# Shaping a minibinder against a short-chain dehydrogenase

The target is a short-chain dehydrogenase from Pseudomonadota. Its binding site is built mostly from loops and helices, with a mixture of glycine-rich, hydrophobic and charged stretches.

Target sequence: MTSTAVVIGATGGIGGAIARELKGGGRYDRLVALCRSGNSVDGFEAGTIDVEDEETVQRAAAQVGEADLVIVATGLLHGDGYGPEKTYRSLSEEGLARAFQVNAIGPALVAKHFLPLLRREGRSVFAALSARVGSIADNRLGGWYGYRASKAALNQLIRTLAIEHRRKFPNSLCVALHPGTVDTALSKPFQSNVAEDKLFSAAYAARQLLTVIDGLDPEQTGRIFAWDGQEIEP

The minibinder has 73 residues and meets the target with two helices and the loop between them.

Starting design: VTDEEYDRLWDEAEAIFNAAKEKLKALLKEANKNNPSFGDFTDDQVNDYVEEFGFDAFPYFFKKYLDAYKASQ

This is the structural model for those sequences.
Amino acid sequence: MTSTAVVIGATGGIGGAIARELKGGGRYDRLVALCRSGNSVDGFEAGTIDVEDEETVQRAAAQVGEADLVIVATGLLHGDGYGPEKTYRSLSEEGLARAFQVNAIGPALVAKHFLPLLRREGRSVFAALSARVGSIADNRLGGWYGYRASKAALNQLIRTLAIEHRRKFPNSLCVALHPGTVDTALSKPFQSNVAEDKLFSAAYAARQLLTVIDGLDPEQTGRIFAWDGQEIEP
Amino acid sequence: VTDEEYDRLWDEAEAIFNAAKEKLKALLKEANKNNPSFGDFTDDQVNDYVEEFGFDAFPYFFKKYLDAYKASQ
């Protein structure tokens, strides 16, 4: 049958890199790129989605129909009136609400409409970009209140979705992915034998994430994986 | 450390980290000129990627910076 890959947030930094790698890999017969603008990505069927507007998510799901891979590459960045909180005195209702809306609620509503589209027969994957800073077990520094909390909420939602979804879709995975850290970006320039094509870049991060996705089996659903394949504790 | 030391060290680390991000953006834009992915990978997409990455990475950089400072005392 026609294999379908969907990238949500396909015109962003990491989302665009994932789209590029999917096109170059030739693994999928149909490629769908969804973003707020609906702008086309060469080689992709274009569509509109705003993860903050569930009606657009529902319409995008209807456009797609059936999928083998769905990647949610959206997320809150600085510059939208949001920045990391270095102290609890910087907490604001608006900032917290904004972080949760974009980083947790949006991807959950995408999952609500797109998980039913995953192929039952054979392997299928729903993946959302999370972050290592969202790991409660890994949190030693503090700070980044809204970002840490919203990514932790995303991780919990992914686990809960995976538990329910597996009951009817035993070959599907619902996972969270971490695209990179300081160990990736700052350590690479100091590695004496790293080839230039392995320098930290969006293309490299996207290749690593897709390799992780390809290597997962259904028993690993509901978990969090870094770009290097290591599991991140929630 | 004291609250004042924490704030100072944060600001110092942030300035260093932001300078590194700008250098990385410049290097990646230069590298991309030789290999335009999809023909559509823009300077803005490079900026977005580095900012996305940097947002996640700064807490770990600052943790190391703070630990090194404490060890140097």

Every structure and binding effect described here is computed rather than measured. Each mutant is made from the running best, initially the starting design, and compared with it. Edits carry forward only when a mutant becomes the running best.

## 1. D11Y

Q: What happens when D11Y puts an aromatic ring in place of an acid on helix 1?

A: The mutant is a poorer predicted binder. Binder D11 forms a salt bridge with target K86, which neutral tyrosine cannot do. The mutant cannot be placed reliably on the target, so blaming the lost charge pair is an inference.

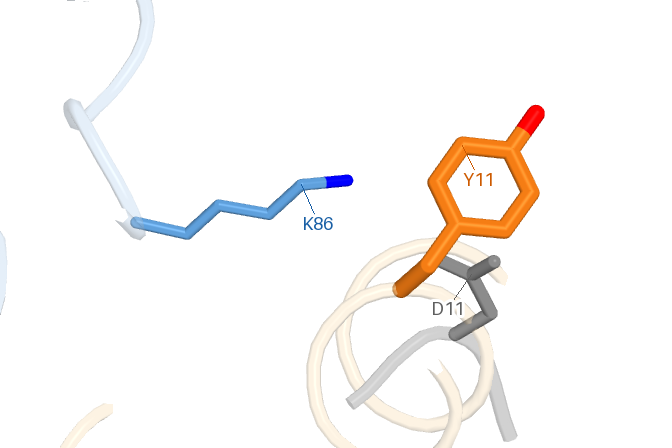
D11Y beside target K86, with the old side chain gray, the new one orange and target residues blue. In every panel, a dashed line is a polar contact in that particular model; only those that persist from model to model count as bonds in the text.

## 2. D48N

Q: How does D48N, which swaps an acid for its amide on helix 2, affect binding?

A: It is predicted to be harmless. Binder D48 only grazes target G13 and L77, and N48 still grazes G13, against which binder E52 now packs. The charge seems dispensable, and the running best stays.

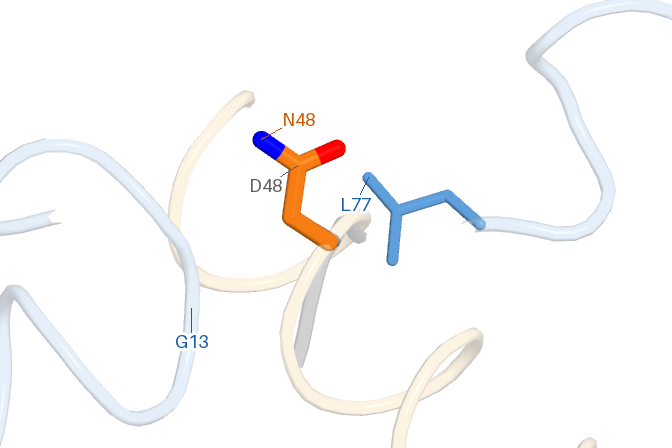
D48N with target G13 and L77.

## 3. Y49T

Q: What does the smaller side chain of Y49T do on helix 2?

A: The predicted effect is neutral. Binder Y49 lies against target G13, I14, S201, A202 and A205 and hydrogen-bonds to the S201 backbone. T49 keeps only the A202 contact. Binder F53 leaves target F200 for I14 and A205, which may compensate.

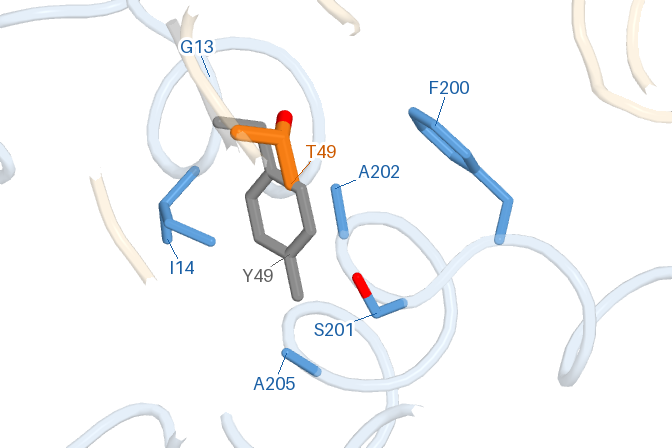
Y49T among target G13, I14, F200, S201, A202 and A205.

## 4. Y49E

Q: And if Y49E places an acid at the same position?

A: This edit is predicted to diminish binding. No dependable pose emerges to show what replaces the tyrosine's contacts. Since threonine is tolerated, losing the ring is probably not the whole cause. A charge may be costly to bury near target I14 and A202.

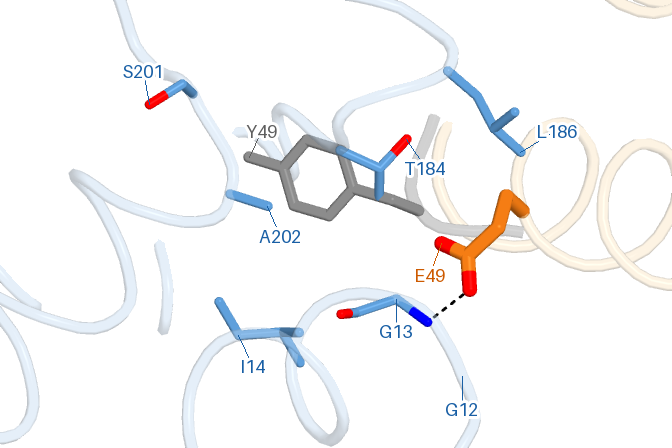
Y49E with target G13, I14, S201, A202 and their neighbors.

## 5. Y6R/Y49W/E52V

Q: How does Y6R/Y49W/E52V, spanning both helices, fare?

A: It is expected to be a weaker binder, and its placement is uncertain. Beforehand, binder Y6 brushes target K86 and L141, while binder E52 hydrogen-bonds to the backbone of target G13 and I14. Valine's side chain cannot make those bonds, and tryptophan lacks the hydroxyl of binder Y49, but no single edit can be blamed.

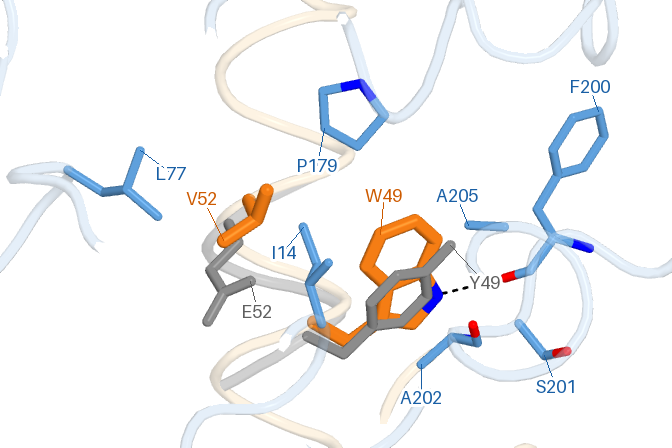
Y49W/E52V near target I14, L77, S201 and A202.

## 6. W10E

Q: What follows when W10E trades a large ring for an acid on helix 1?

A: The predicted effect is negative. Binder W10 rests against target K86 and W144, whereas the mutant has no trustworthy pose. Glutamate could in principle pair with the lysine, but broad nonpolar packing appears to matter more here.

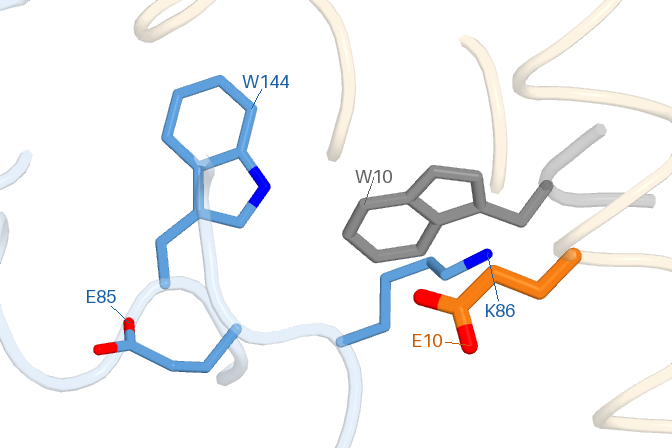
W10E with target E85, K86 and W144.

## 7. F38E

Q: What follows when F38E trades a ring for an acid in the binder's loop?

A: The edit is predicted to boost binding, and the mutant becomes the running best. Binder F38 has no lasting target contact, and E38 only skims target R20 and A203. Elsewhere, binder K64 gains a salt bridge with target D183. The benefit may be indirect, as the local contacts explain little.

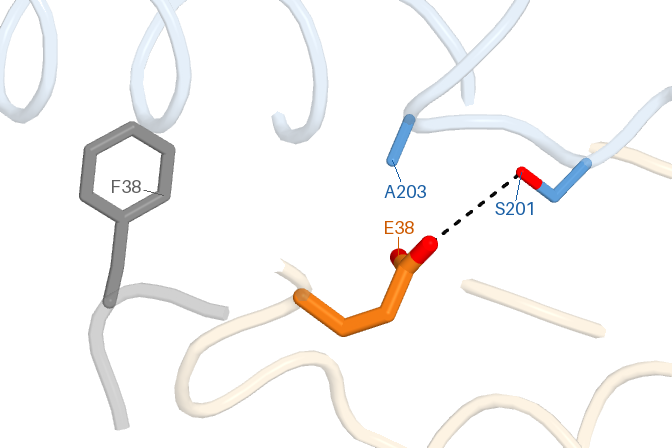
F38E near target S201 and A203, with the old binder laid onto the new pose.

## 8. P59Y

Q: How does helix 2 respond to P59Y?

A: The edit is predicted to be harmful. Binder P59 nestles against target V133 and W144, and the tyrosine mutant cannot be positioned with confidence. Although proline often strains a helix, its compact ring may fit a space too tight for tyrosine.

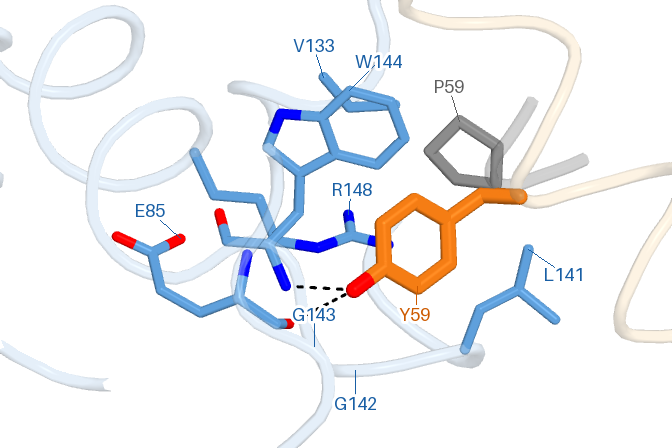
P59Y amid target V133, L141, W144 and R148.

## 9. K63E

Q: What does the charge reversal K63E do on helix 2?

A: Predicted binding is about the same, so lysine stays. Both side chains lie against target R140 and L141. Binder E63 adds a salt bridge to R140, as does binder D67. Such pairs may gain little because water competes for the charges.

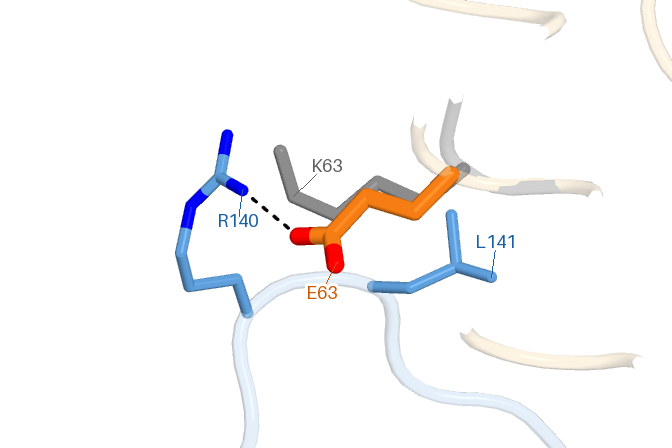
K63E with target R140 and L141.

## 10. Y6W

Q: What comes of enlarging a ring on helix 1 with Y6W?

A: The mutant is a better predicted binder, and Y6W joins F38E in the running best. Where binder Y6 only brushes target K86 and L141, W6 hydrogen-bonds to the K86 backbone and packs against L141. The indole plausibly supplies both reach and a well-placed NH donor. Binder F41 also gains target A203, while binder Y49 loses target I14.

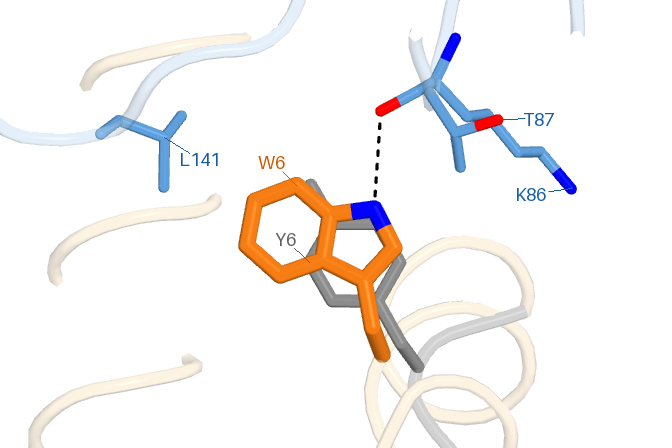
Y6W with target K86, T87 and L141.

## 11. W6D

Q: How does a short acid, W6D, compare at that position?

A: This mutant is expected to be a far weaker binder. It yields no reliable pose, but chemistry suggests a reason. Aspartate's side chain can neither donate a hydrogen bond to the backbone of target K86 nor cover target L141 as tryptophan does.

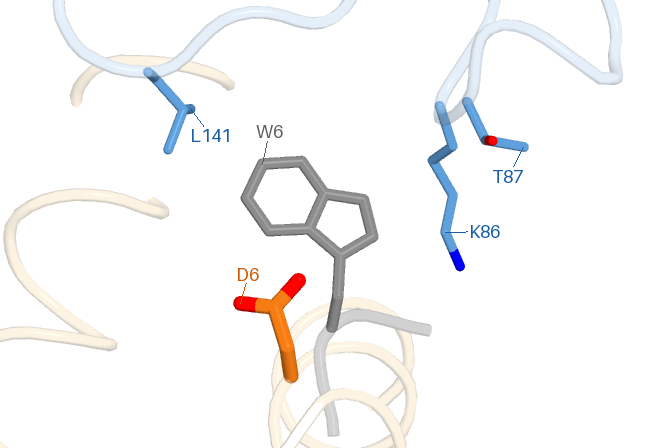
W6D with target K86, T87 and L141.

## 12. A20I

Q: What does A20I do by adding hydrophobic bulk farther along helix 1?

A: The predicted effect is neutral, and alanine stays. Binder A20 touches target F190, whereas I20 touches target L186, and binder F41 loses target A203. The larger side chain seems to exchange one hydrophobic partner for another.

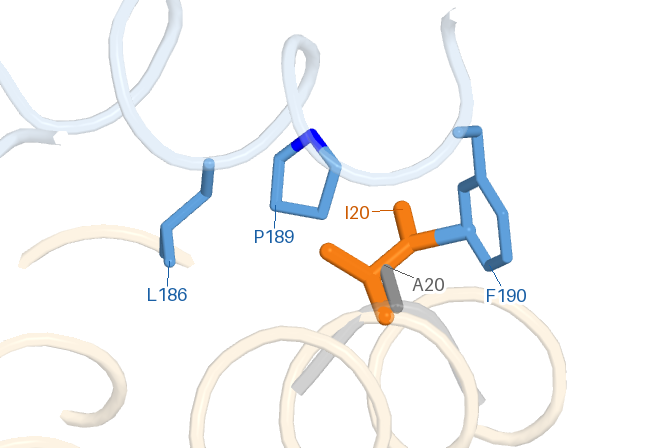
A20I with target L186, P189 and F190.

## 13. D48E

Q: What if D48E lengthens an acid on helix 2?

A: The edit is predicted to be harmless, though it is not kept. Binder E48 settles against target G12 and G13, where D48 only grazes G13. Losses elsewhere may offset this: binder E38 gives up a salt bridge with target R207, and binder F41 and E52 lose packing with target A203 and G13, respectively.

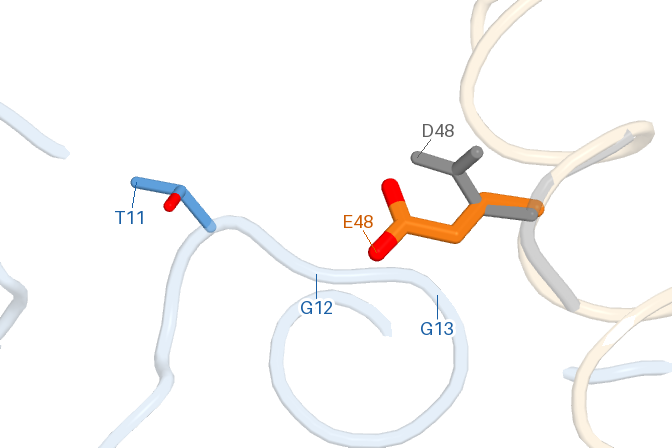
D48E with target T11, G12 and G13.

## 14. Q45H/A57M/F62I

Q: How does Q45H/A57M/F62I, all on helix 2, turn out?

A: The combination is predicted to diminish binding. Binder Q45 hydrogen-bonds to target R20, while H45 merely skims target T11 and G13. Binder position 57 shifts from target V182 to G180 and T181, and position 62 keeps target L141. Binder W6 also loses its bond to the target K86 backbone. The missing hydrogen bonds may matter, but the edits' effects cannot be separated.

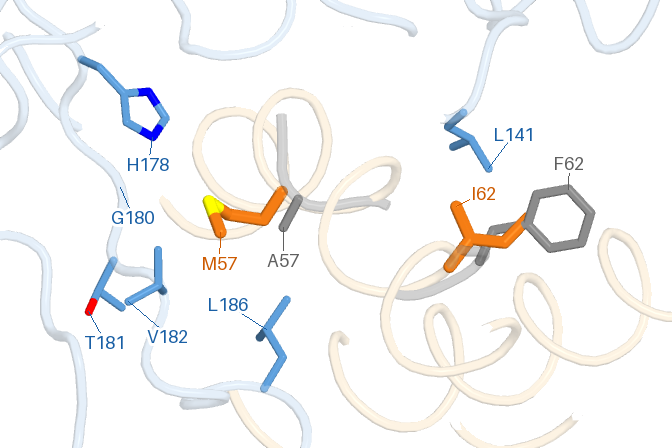
A57M/F62I with target L141, G180, T181 and V182.

## 15. F53Q

Q: What happens when F53Q replaces a ring with an amide on helix 2?

A: The edit is predicted to be helpful and enters the running best. Binder F53 packs against target G180, T181, A185, L186 and F200. Q53 instead hydrogen-bonds to the backbone of target P179 and T181 while touching G180 and V182, and binder L24 and L28 take over target F200. The amide probably satisfies backbone groups that a phenyl ring can only cover.

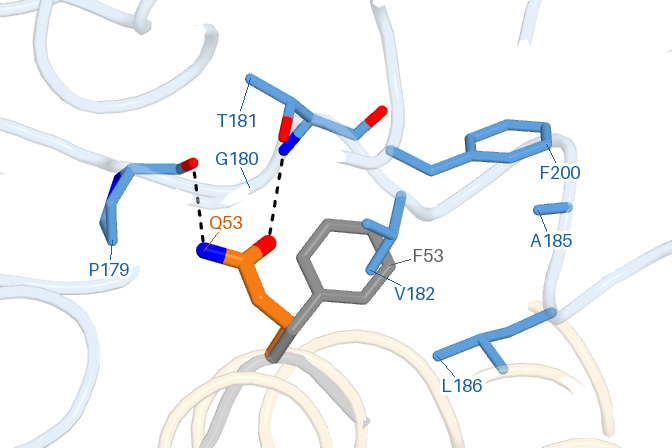
F53Q with target P179, G180, T181, V182 and F200.

## 16. W6Q/F55W/D56M

Q: What results from W6Q/F55W/D56M, across both helices?

A: The mutant is a poorer predicted binder. Binder W55 keeps the contacts of F55 with target Y82, P84, W144 and Y147, adding L77, H78 and G83. Binder M56 trades the aspartate's hydrogen bond to target Y147 for packing against A131 and H178 through G180. Binder Q6 loses the tryptophan's hold on target K86 and L141. That loss is a plausible cause, given W6D, but it is not isolated here.

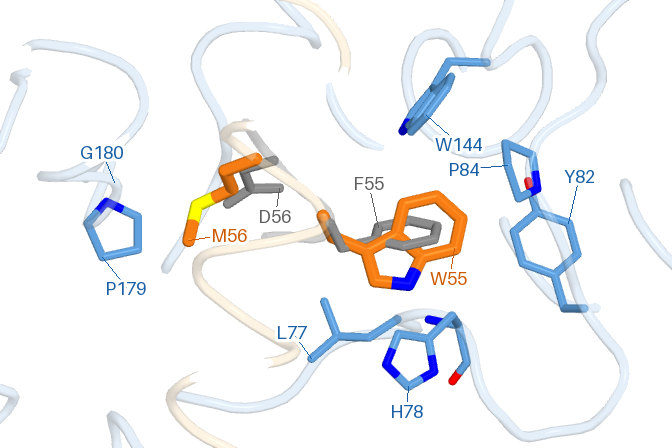
F55W/D56M with target H78, P84, W144, P179 and G180.

## 17. E38R/F55M/D56L

Q: What results from E38R/F55M/D56L, in the loop and helix 2?

A: The mutant is expected to be a stronger binder and becomes the running best. Binder R38, like E38, hardly reaches the target. Binder M55 retains target P84, W144 and Y147, exchanges Y82 for H78, and hydrogen-bonds through its own backbone to W144. Binder L56 gives up the aspartate's bond to target Y147 and lies against A131 and H178 through G180.

Elsewhere, binder D7 gains a salt bridge with target R89, and binder D48 bonds to the target G13 backbone. Flexible methionine and nonpolar leucine may fit this surface better, but the credit belongs to the edits as a group.

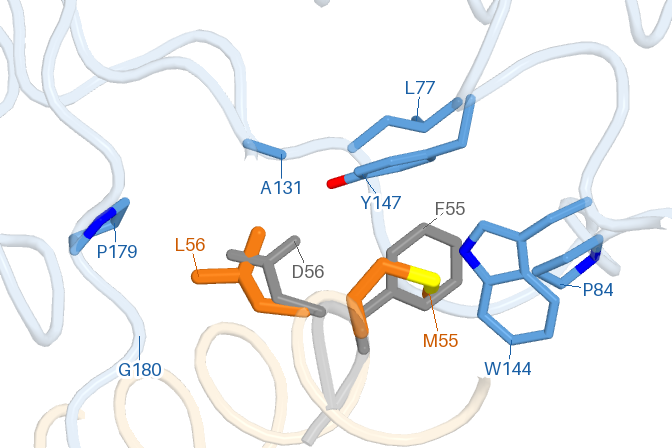
F55M/D56L with target P84, A131, W144, Y147, P179 and G180.

## What this target wants

The overall best is mutant 17, which carries Y6W/F38R/F53Q/F55M/D56L and is a far better predicted binder than the starting design.

Final design: VTDEEWDRLWDEAEAIFNAAKEKLKALLKEANKNNPSRGDFTDDQVNDYVEEQGMLAFPYFFKKYLDAYKASQ

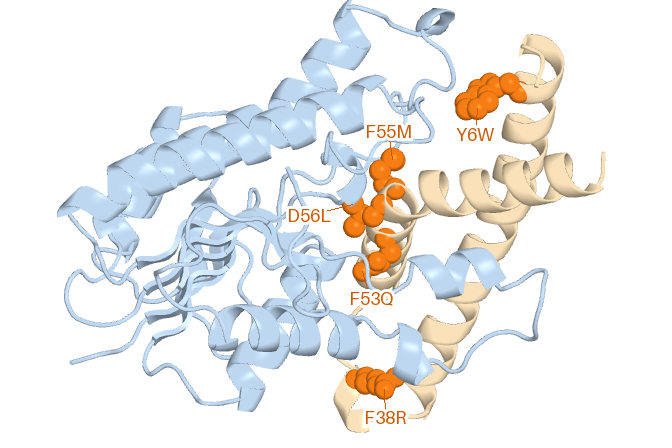
The whole final complex, with the target pale blue, the binder pale orange and side chains that differ from the start as orange spheres.

On binder helix 1, the predictions favor tryptophans at positions 6 and 10 and an acid at 11. Together these surround target K86 and reach L141 and W144.

On helix 2, they favor an amide at binder position 53 to pair with the backbone of target P179 and T181, and compact proline at 59 against target V133 and W144. Methionine at 55 and leucine at 56 are favored as a set with arginine at 38 in the loop. Binder Q45 and E52 bond to the backbone of the target's glycine-rich stretch, though neither is tested alone.

Binder positions 20, 48 and 63 tolerate the edits tried, and 49 accepts tyrosine or threonine. The predictions argue against acids at binder positions 6, 10 and 49, and against tyrosine at 11 or 59.